# An antibody against YhbY, one side chain at a time

An asparagine sits in the loop at the very end of our target, and two loops of the starting antibody reach over to hydrogen-bond with it. The target is YhbY, a ribosome assembly RNA-binding protein from a Clostridiales bacterium. Every structure and every change in binding here comes from computer prediction, with nothing measured at the bench.

The target's sequence: MLTAQNRAVLKGIATNLKDLVFVGKEGVTDNVITQVNDNLFAHELIKIKVQRSVNDEIKQIANTLAEKCDAEVVSIIGSKILLYKYTSKPKFNHLI

The starting antibody Fv: VH: EVQLQQPGPVLVKPGASVRMSCKASGYTSTNLFLNWVKQSHGKSLEWIGIIYSGYDQTKYNQKFKGKATLTVDTSSSTAYMELNSLTSEDSAVYYCTRKLVNLDVDSLMAYWGQGTSVTVSS VL: DVVLTQTPLSLPVNIGDQASISCKSTKSLENEFGENLLDWYLQKPGQSPQLLIYLARNRNSGVPDRFSGSGSGTDFTLKISRVEAEDLGVYYCFQGLNGGTFGSGTKLEIK

In silico complex, binder last:
Amino acid sequence: MLTAQNRAVLKGIATNLKDLVFVGKEGVTDNVITQVNDNLFAHELIKIKVQRSVNDEIKQIANTLAEKCDAEVVSIIGSKILLYKYTSKPKFNHLI
Amino acid sequence: EVQLQQPGPVLVKPGASVRMSCKASGYTSTNLFLNWVKQSHGKSLEWIGIIYSGYDQTKYNQKFKGKATLTVDTSSSTAYMELNSLTSEDSAVYYCTRKLVNLDVDSLMAYWGQGTSVTVSS
Amino acid sequence: DVVLTQTPLSLPVNIGDQASISCKSTKSLENEFGENLLDWYLQKPGQSPQLLIYLARNRNSGVPDRFSGSGSGTDFTLKISRVEAEDLGVYYCFQGLNGGTFGSGTKLEIK
């Protein structure tokens, strides 16, 4: 469970990170879920860009991804979702 | 306790290149987020850039694009900065700095190396 | 590019005084997630810089509570409620929103 301070730190780090996963008009597909899981394992913190055509559903998309990937939503703003999951990757320098 | 190890002073000639290291002590990490900072004698700090190992991202201060090159060897937990075409204006102390994440919430530049002094002289 | 203007450049004080240092940015330092990417550092004579305040208001671990950061957007302030001898040195603000920029520094010194 992320504290408010942890969320603030993660939001700061996210400023300069690339968008690693894109959600297009087909929404949350199995391929998107796989990409999210793989990137959370590799990085812990990821930025997800939602295409404008489905942006009205961004809260639903974020909640679905968090549930399916056992992750926490750090922030939803504009067309971006910031997700966090502690990684079990060996020798990883954890963000929080 | 994580520490950043930087080499001692170097003396180099104008026009040469220098490559300096910054090693996280004690273990190998699969990711290193390292900033580099310049401080000329008696002057303020200048941010050079940051490398986000594992994200395949590097960001530079515009003033240092083409001058500095940042790389990381994750197998040895060592970051490198290369400065090319050295002039006397490149004489400075160069720091590496990182965010360390543990039980405490930390910032982007919570840990600093002791600095490498570079002197460019003819 | 973002320019950070610190005032004053030199701040002579007596031990026990309050001190206040301003950092003004040419652009808002609030990122897309609502965080202000403005940090404060102290460099004591002969030492590497040390982080005092991150994200405008948060004290780093081990920093005494006499240090406080405030502000948002373009205007930020570092305050020291009661200056002690170990607080002397040069204070820098730093923005991390677009790459990075340090302010020119404020030297806190004894009158």
């Amino acid at each position: 469970m992320l504290t408010a301070q942890n969320r603030a730190v993660l939001k700061g780090i996210a400023t300069n990170l690339k968008d690693l996963v894109f959600v297009g008009k087909e929404g949350v597909t199995d391929n998107v879920i796989t990409q999210v899981n793989d990137n959370l394992f590799a990085h812990e913190l990821i930025k997800i860009k939602v295409q404008r055509s489905v942006n009205d559903e961004i809260k639903q998309i974020a909640n679905t991804l968090a549930e399916k990937c056992d992750a926490e939503v750090v922030s939803i703003i504009g067309s971006k979702i910031l997700l966090y999951k502690y990684t079990s990757k060996p020798k990883f320098n954890h963000l929080i | 306790e994580v520490q950043l190890q930087q080499p001692g002073p170097v003396l180099v000639k104008p026009g040469a290149s220098v490559r300096m290291s910054c090693k996280a002590s004690g273990y190998t990490s699969t990711n290193l987020f390292l900033n580099w900072v310049k401080q000329s004698h008696g002057k303020s700090l200048e941010w050079i850039g940051i490398i986000y190992s594992g994200y395949d991202q590097t960001k530079y201060n515009q003033k240092f694009k083409g001058k500095a090159t940042l790389t990381v060897d994750t197998s040895s937990s060592t970051a490198y900065m290369e400065l090319n075409s050295l002039t006397s204006e490149d004489s400075a102390v160069y720091y590496c700095t990182r965010k360390l994440v543990n039980l405490d919430v930390d910032s982007l530049m919570a840990y600093w190396g002791q600095g490498t002094s570079v002197t460019v002289s003819s | 590019d973002v320019v950070l203007t610190q005032t004053p450049l030199s701040l002579p004080v007596n031990i026990g005084d309050q001190a206040s240092i301003s950092c003004k940015s040419t652009k808002s330092l609030e990122n897309e997630f609502g965080e202000n990417l403005l940090d404060w550092y102290l460099q004591k004579p002969g030492q590497s810089p040390q982080l005092l305040i991150y994200l405008a208001r948060n004290r780093n671990s081990g920093v005494p509570d006499r240090f406080s950061g405030s502000g948002s957007g373009t205007d930020f302030t570092l305050k020291i409620s009661r200056v002690e001898a170990e607080d002397l040195g040069v204070y820098y603000c730093f923005q991390g929103l677009n790459g990075g920029t340090f302010g020119s520094g404020t030297k806190l010194e004894i009158k």

H: marks the antibody's heavy chain and L: its light chain, each numbered sequentially, and residues without a prefix belong to the target. That asparagine is Asn93. At the outset, the heavy chain covers its tail loop and the region around Leu17 and His43. The light chain lies along the N-terminal helix and reaches the neighboring strands. Each step edits the running best and is compared with it.

## The helix, the strands and their surroundings

Step 1 combines H:Gln57Asn with L:Phe33Met, and predicted affinity falls sharply. H:Gln57, in CDR-H2, hydrogen-bonds to the backbone of Asn16 and Lys18. L:Phe33, in CDR-L1, nestles between helix and strands against Lys11, Ala14, Lys47, Ser75, Ile77 and Leu82. Asparagine may be too short, or methionine too flexible to replace a flat ring, but the variant has no reliable pose to tell us.

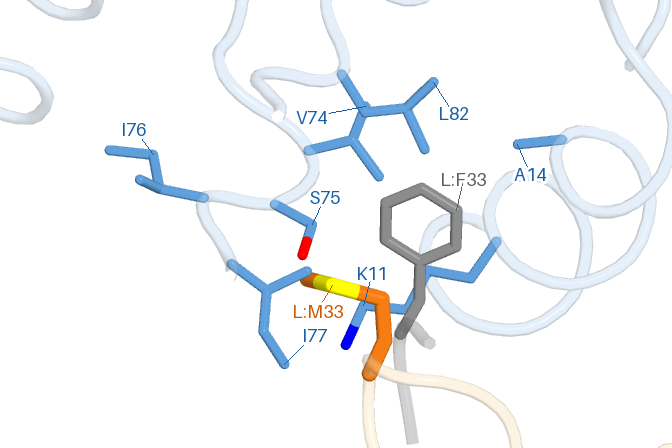
L:Phe33Met on the earlier pose near Lys11, Ala14, Ile77 and Leu82, with the old side chain gray, the new one orange and target residues blue. Throughout, dashed lines are the polar contacts of just the one model drawn; the text goes by what most predictions agree on, which may be fewer bonds.

Step 2 brings H:Arg98Lys, H:Val105Phe and L:Tyr54Ser, and computed binding goes down. Originally H:Arg98 hydrogen-bonds to Asn93, H:Val105 grazes Asn6, and the framework residue L:Tyr54 hydrogen-bonds to Gln5. Shorter side chains could miss both bonds, and phenylalanine could crowd the helix. With the new arrangement uncertain, we cannot single out one edit.

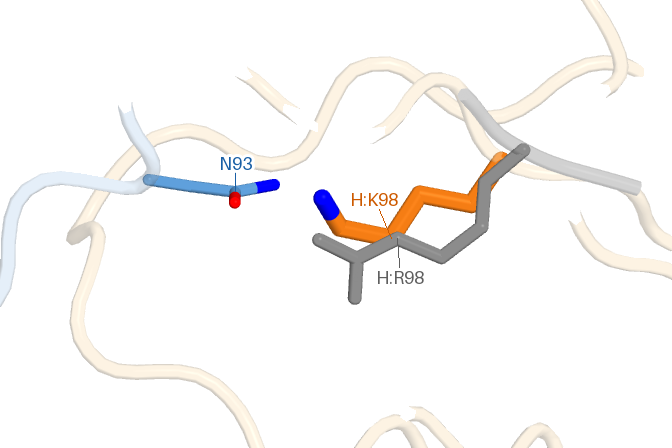
H:Arg98Lys beside Asn93, laid onto the earlier pose.

Step 3, L:Leu37Trp alone, is predicted to bind much worse. The CDR-L1 leucine rests against Thr15 on the helix. The model cannot place the variant confidently, but a reasonable inference is that this spot has no room for a double ring.

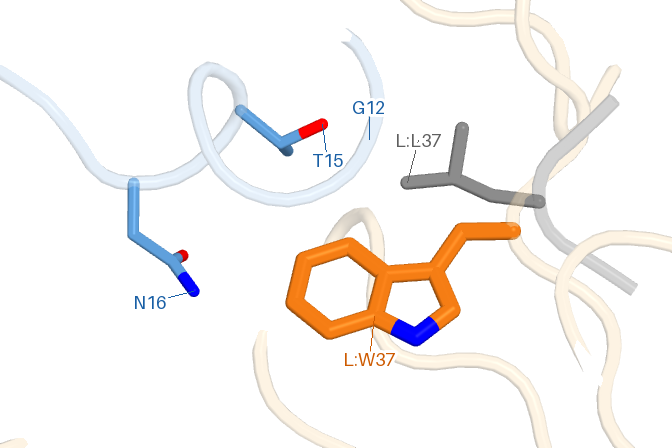
L:Leu37Trp with Gly12, Thr15 and Asn16.

Step 4 makes H:Phe33Val, H:Tyr55Phe and L:Phe33Leu, and predicted affinity decreases steeply. The edits remove a ring that lies on Leu95, the hydroxyl of a tyrosine bonded to the backbone of His43 and Leu45, and the ring between helix and strands. Any of these losses could matter, and no dependable pose emerges.

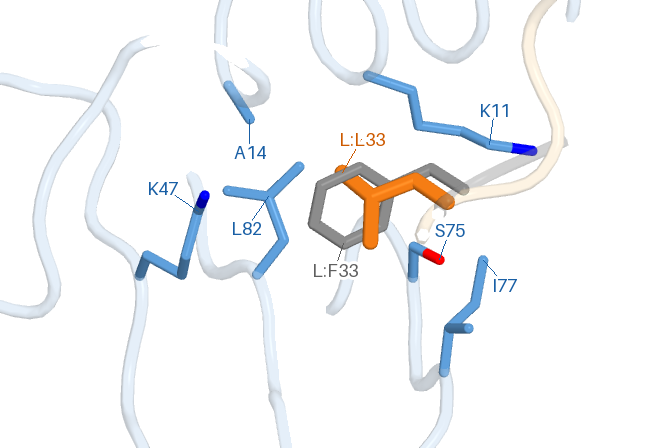
L:Phe33Leu among Lys11, Ala14, Lys47, Ser75, Ile77 and Leu82.

Step 5, H:Tyr52Trp, is predicted to impair binding. This CDR-H2 tyrosine leans on Asn16 and Leu17 at the end of the helix. Tryptophan may be too broad for that space, though its placement is unresolved. The starting design remains the running best.

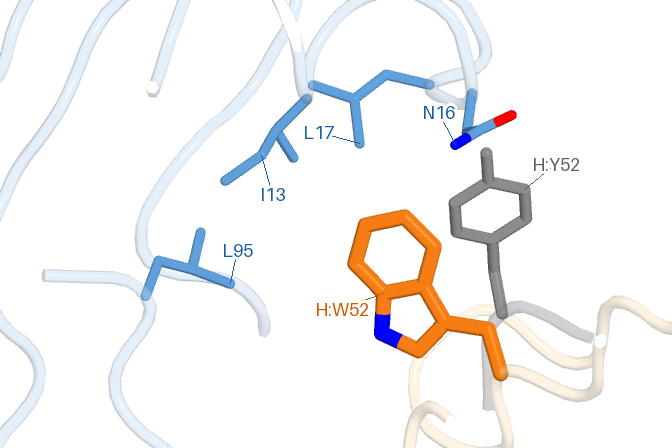
H:Tyr52Trp near Ile13, Asn16, Leu17 and Leu95.

## The start of the helix and the tail loop

Step 6 is H:Asp106Asn, in CDR-H3, and predicted affinity rises. The aspartate has no consistent contact, whereas the asparagine settles against Val9. A neutral amide is probably easier to bury beside a hydrophobic residue than a charged carboxylate. The gain comes even though H:Arg98 loses its bond to Asn93 and H:Tyr52 its contact with Asn16. We carry this edit forward.

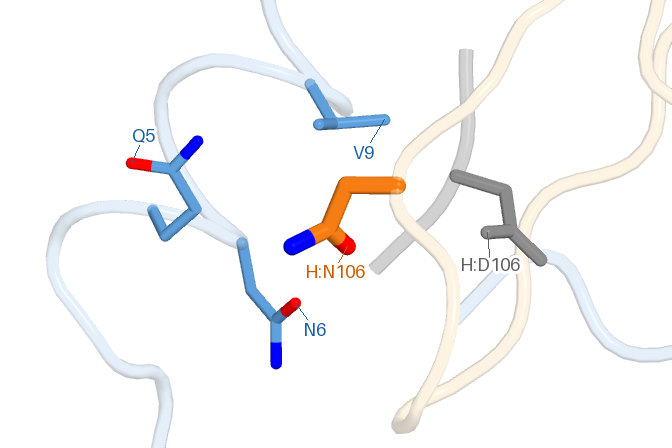
H:Asp106Asn with Gln5, Asn6 and Val9.

In step 7, H:Thr28Tyr, computed binding goes down a long way. This CDR-H1 threonine touches Lys91 and hydrogen-bonds to its backbone. A long aromatic side chain likely cannot keep such a close approach to the tail, although the variant's pose is too uncertain to confirm it.

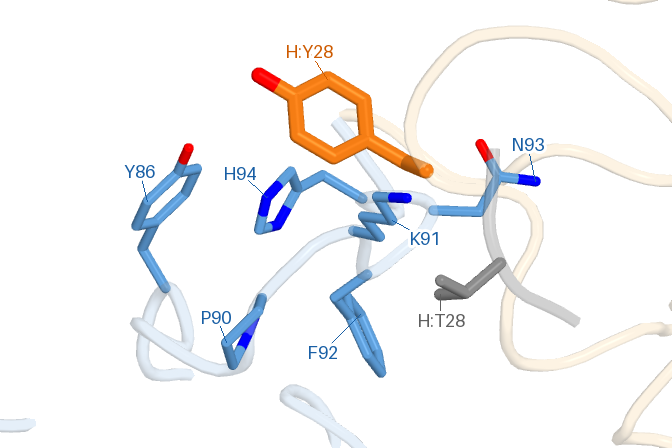
H:Thr28Tyr on the earlier pose, beside Lys91, Phe92 and Asn93.

Step 8 joins H:Gly54Asn, L:Glu35Val and L:Asn58Tyr, and the design is predicted to bind better. H:Asn54 keeps the glycine's backbone bond to His43 and adds a bond to the backbone of Ala42. L:Val35 touches Ala8 and Lys11 as the glutamate did, now without a charge. L:Tyr58, in CDR-L2, covers Gln5 and Ala8, where the asparagine had no lasting contact. Elsewhere, H:Lys99 picks up Asn93 and Leu95. More nonpolar cover on the helix is a plausible benefit, but the three edits share the credit, and all enter the running best.

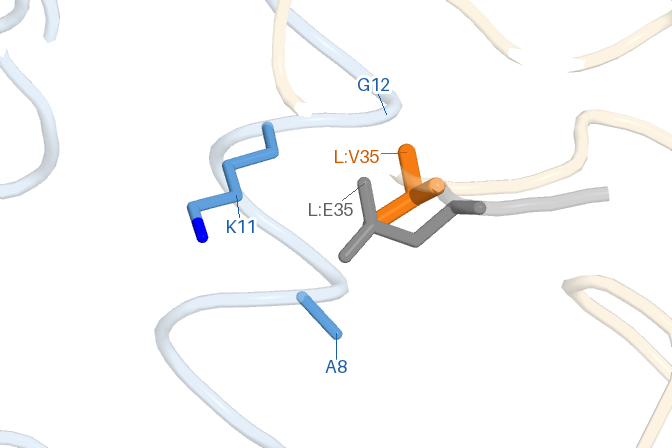
L:Glu35Val against Ala8, Lys11 and Gly12.

With step 9, H:Val101Tyr in CDR-H3, predicted affinity increases. The valine lies along Asn93, His94 and Leu95, with a backbone bond to Asn93. The tyrosine instead spans Val9 and Ile96, so its ring seems to suit a hydrophobic patch shared by helix and tail. The antibody shifts: H:Leu103 meets Ile13, H:Val105 meets Thr15, and the H:Asp104 backbone bonds to Asn16, while CDR-H1 gives up some tail contacts. The tyrosine stays.

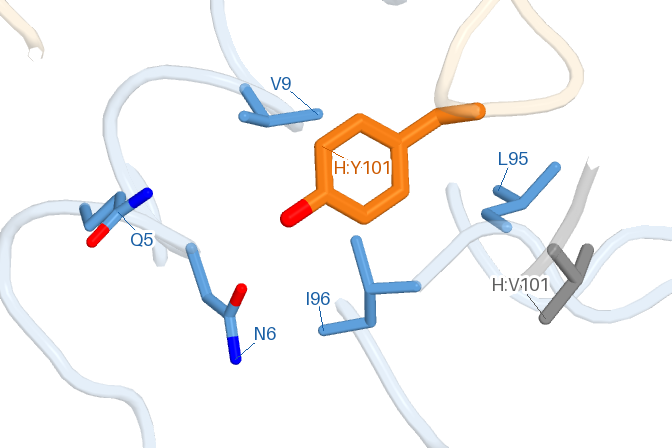
H:Val101Tyr with Asn6, Val9, Leu95 and Ile96, the old binder laid onto the new pose.

## The CDR loops around Thr15, Asn16 and Asn93

Step 10, H:Thr30Asp, leaves predicted affinity essentially unchanged. In the current pose the threonine has no steady partner, and the aspartate only brushes Lys91 and Asn93. No salt bridge appears despite the nearby lysine, and the running best keeps its threonine.

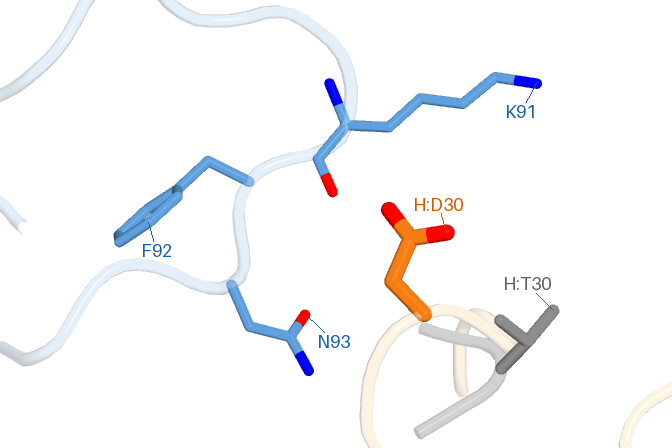
H:Thr30Asp near Lys91, Phe92 and Asn93.

Step 11 pairs H:Asp104Glu with L:Asn31Asp, and predicted affinity falls heavily. H:Glu104 retains the backbone bond to Asn16 and adds some packing there, though H:Val105 leaves Thr15. L:Asn31 hydrogen-bonds to Thr15 and the Lys11 backbone, while the aspartate loses both bonds and merely touches Thr15. A carboxylate cannot donate a hydrogen bond as an amide does, which makes the light-chain edit the likelier cause, although it is not tested alone.

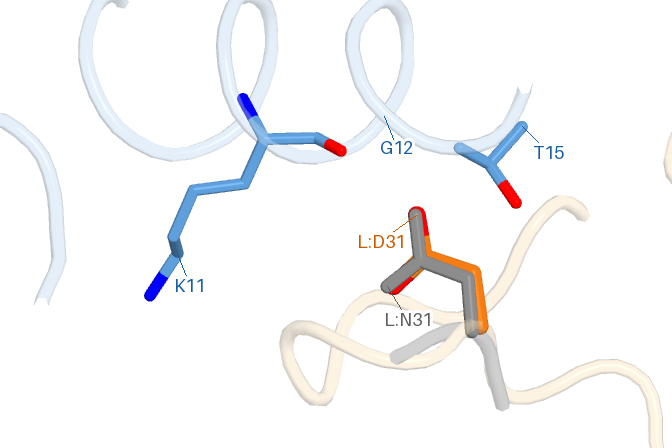
L:Asn31Asp beside Lys11, Gly12 and Thr15.

Step 12, H:Asn31Thr with H:Tyr101Pro, is predicted to impair binding severely. H:Asn31 rests on Asn93, but the threonine finds no stable partner. The proline touches Asn93 and abandons Val9 and Ile96. The pose moves, and residues H:103 to H:105 lose their contacts with Ile13, Asn16 and Thr15. Losing the ring, constraining the loop and changing CDR-H1 may all contribute.

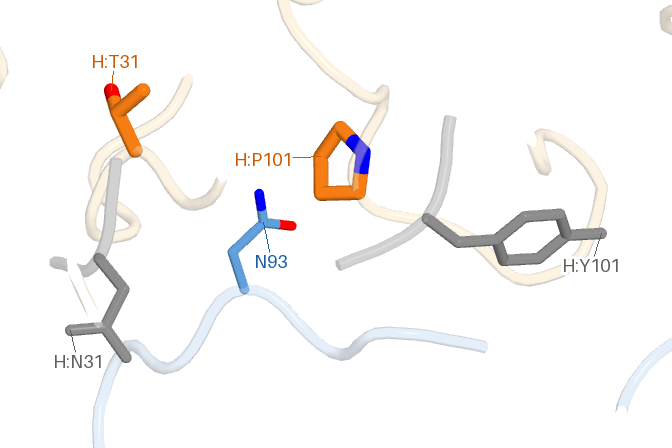
H:Tyr101Pro and H:Asn31Thr near Asn93, the old binder laid onto the new pose.

Step 13 makes the single edit H:Tyr101Ala, and the design is predicted to bind worse. Alanine lies against Asn93 and His94 and forms a backbone bond to Asn93, much as valine did. The antibody shifts and CDR-H1 regains tail contacts, but the same three CDR-H3 contacts disappear. Valine, proline and alanine all fail to span Val9 and Ile96, which suggests that this position rewards the tyrosine's reach.

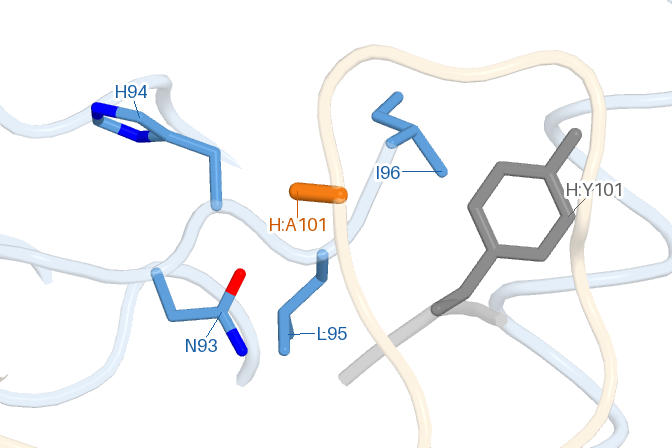
H:Tyr101Ala with Asn93, His94, Leu95 and Ile96, the old binder laid onto the new pose.

In step 14, H:Ser29Leu and L:Gly96Ser, computed binding goes up. H:Ser29 only skims Asn93, and neither new side chain holds a target contact, so direct contacts do not explain the gain. The pose shifts, bringing H:Tyr27 against Asn93 and letting H:Thr28 bond to it through both backbone and side chain. Perhaps the edits reshape their loops. The three CDR-H3 contacts vanish here too, so they appear dispensable. Both edits join the running best.

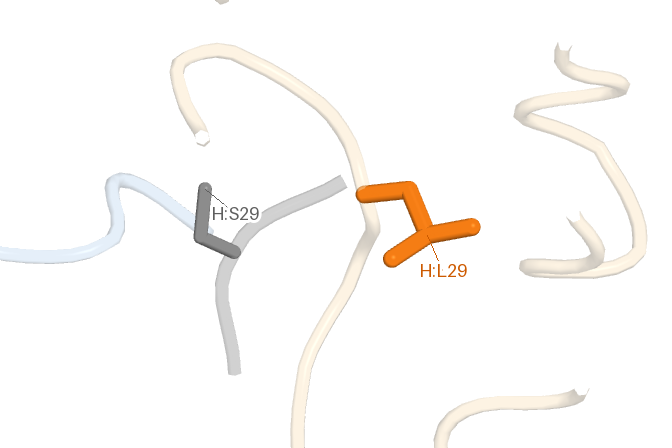
H:Ser29Leu, with the old binder laid onto the new pose and no target residue close enough to draw.

Step 15 combines H:Thr30Asp, H:Ser53Pro and H:Asn102Ile, and predicted affinity decreases. Position H:30 is marginal before and after, and the other two stay clear of the target. H:Gln57 even gains a bond to the Asn16 backbone, so the contacts offer no explanation. Since H:Thr30Asp was neutral in an earlier background, we might suspect that proline or isoleucine disturbs a loop.

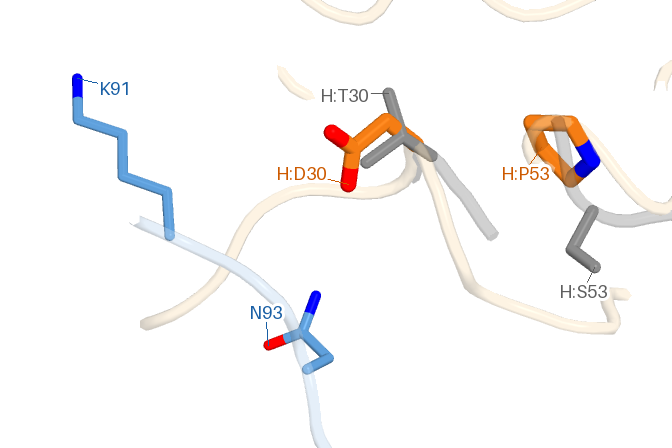
H:Thr30Asp and H:Ser53Pro, with Lys91 and Asn93.

## The whole interface

The best design overall comes from step 14. It carries H:Ser29Leu, H:Gly54Asn, H:Val101Tyr, H:Asp106Asn, L:Glu35Val, L:Asn58Tyr and L:Gly96Ser. It is predicted to bind far better than the start, with a confidently modelled interface.

Its sequence: VH: EVQLQQPGPVLVKPGASVRMSCKASGYTLTNLFLNWVKQSHGKSLEWIGIIYSNYDQTKYNQKFKGKATLTVDTSSSTAYMELNSLTSEDSAVYYCTRKLYNLDVNSLMAYWGQGTSVTVSS VL: DVVLTQTPLSLPVNIGDQASISCKSTKSLENEFGVNLLDWYLQKPGQSPQLLIYLARYRNSGVPDRFSGSGSGTDFTLKISRVEAEDLGVYYCFQSLNGGTFGSGTKLEIK

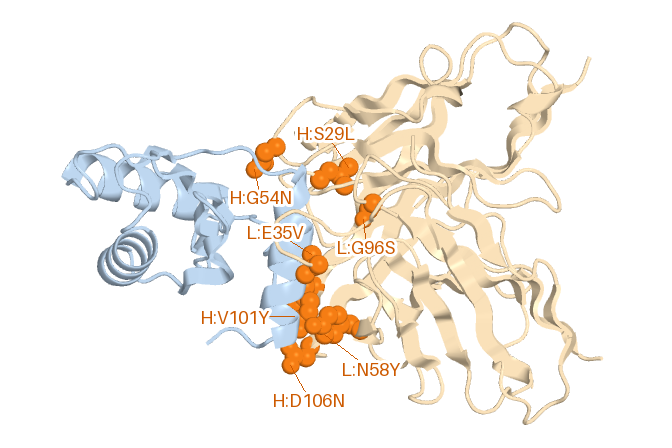
The final complex, with the target pale blue, the binder pale orange and side chains that differ from the start as orange spheres.

So what does YhbY want? Along the N-terminal helix, the predictions favor uncharged cover: tyrosines at L:54 and L:58 by Gln5, leucine at L:55 on Ala8 and Val9, valine at L:35, and asparagine rather than aspartate at H:106. Further along, they favor an amide at L:31 for Lys11 and Thr15, with leucine at L:37 beside it. Toward the strands, the best design retains the L:Phe33 ring and the salt bridges from L:Glu32 to Lys47 and Lys80.

At the tail, the predictions favor a tyrosine at H:101, spanning Val9 and Ile96 and bonding to Asn6. Asn93 is held by compact polar side chains, H:Thr28 and H:Asn31.

They argue against tryptophan at L:37 or H:52, tyrosine at H:28, and a small residue at H:101. More tentatively, because these edits only come in combinations, they also discourage a carboxylate at L:31 and replacing the ring of L:Phe33.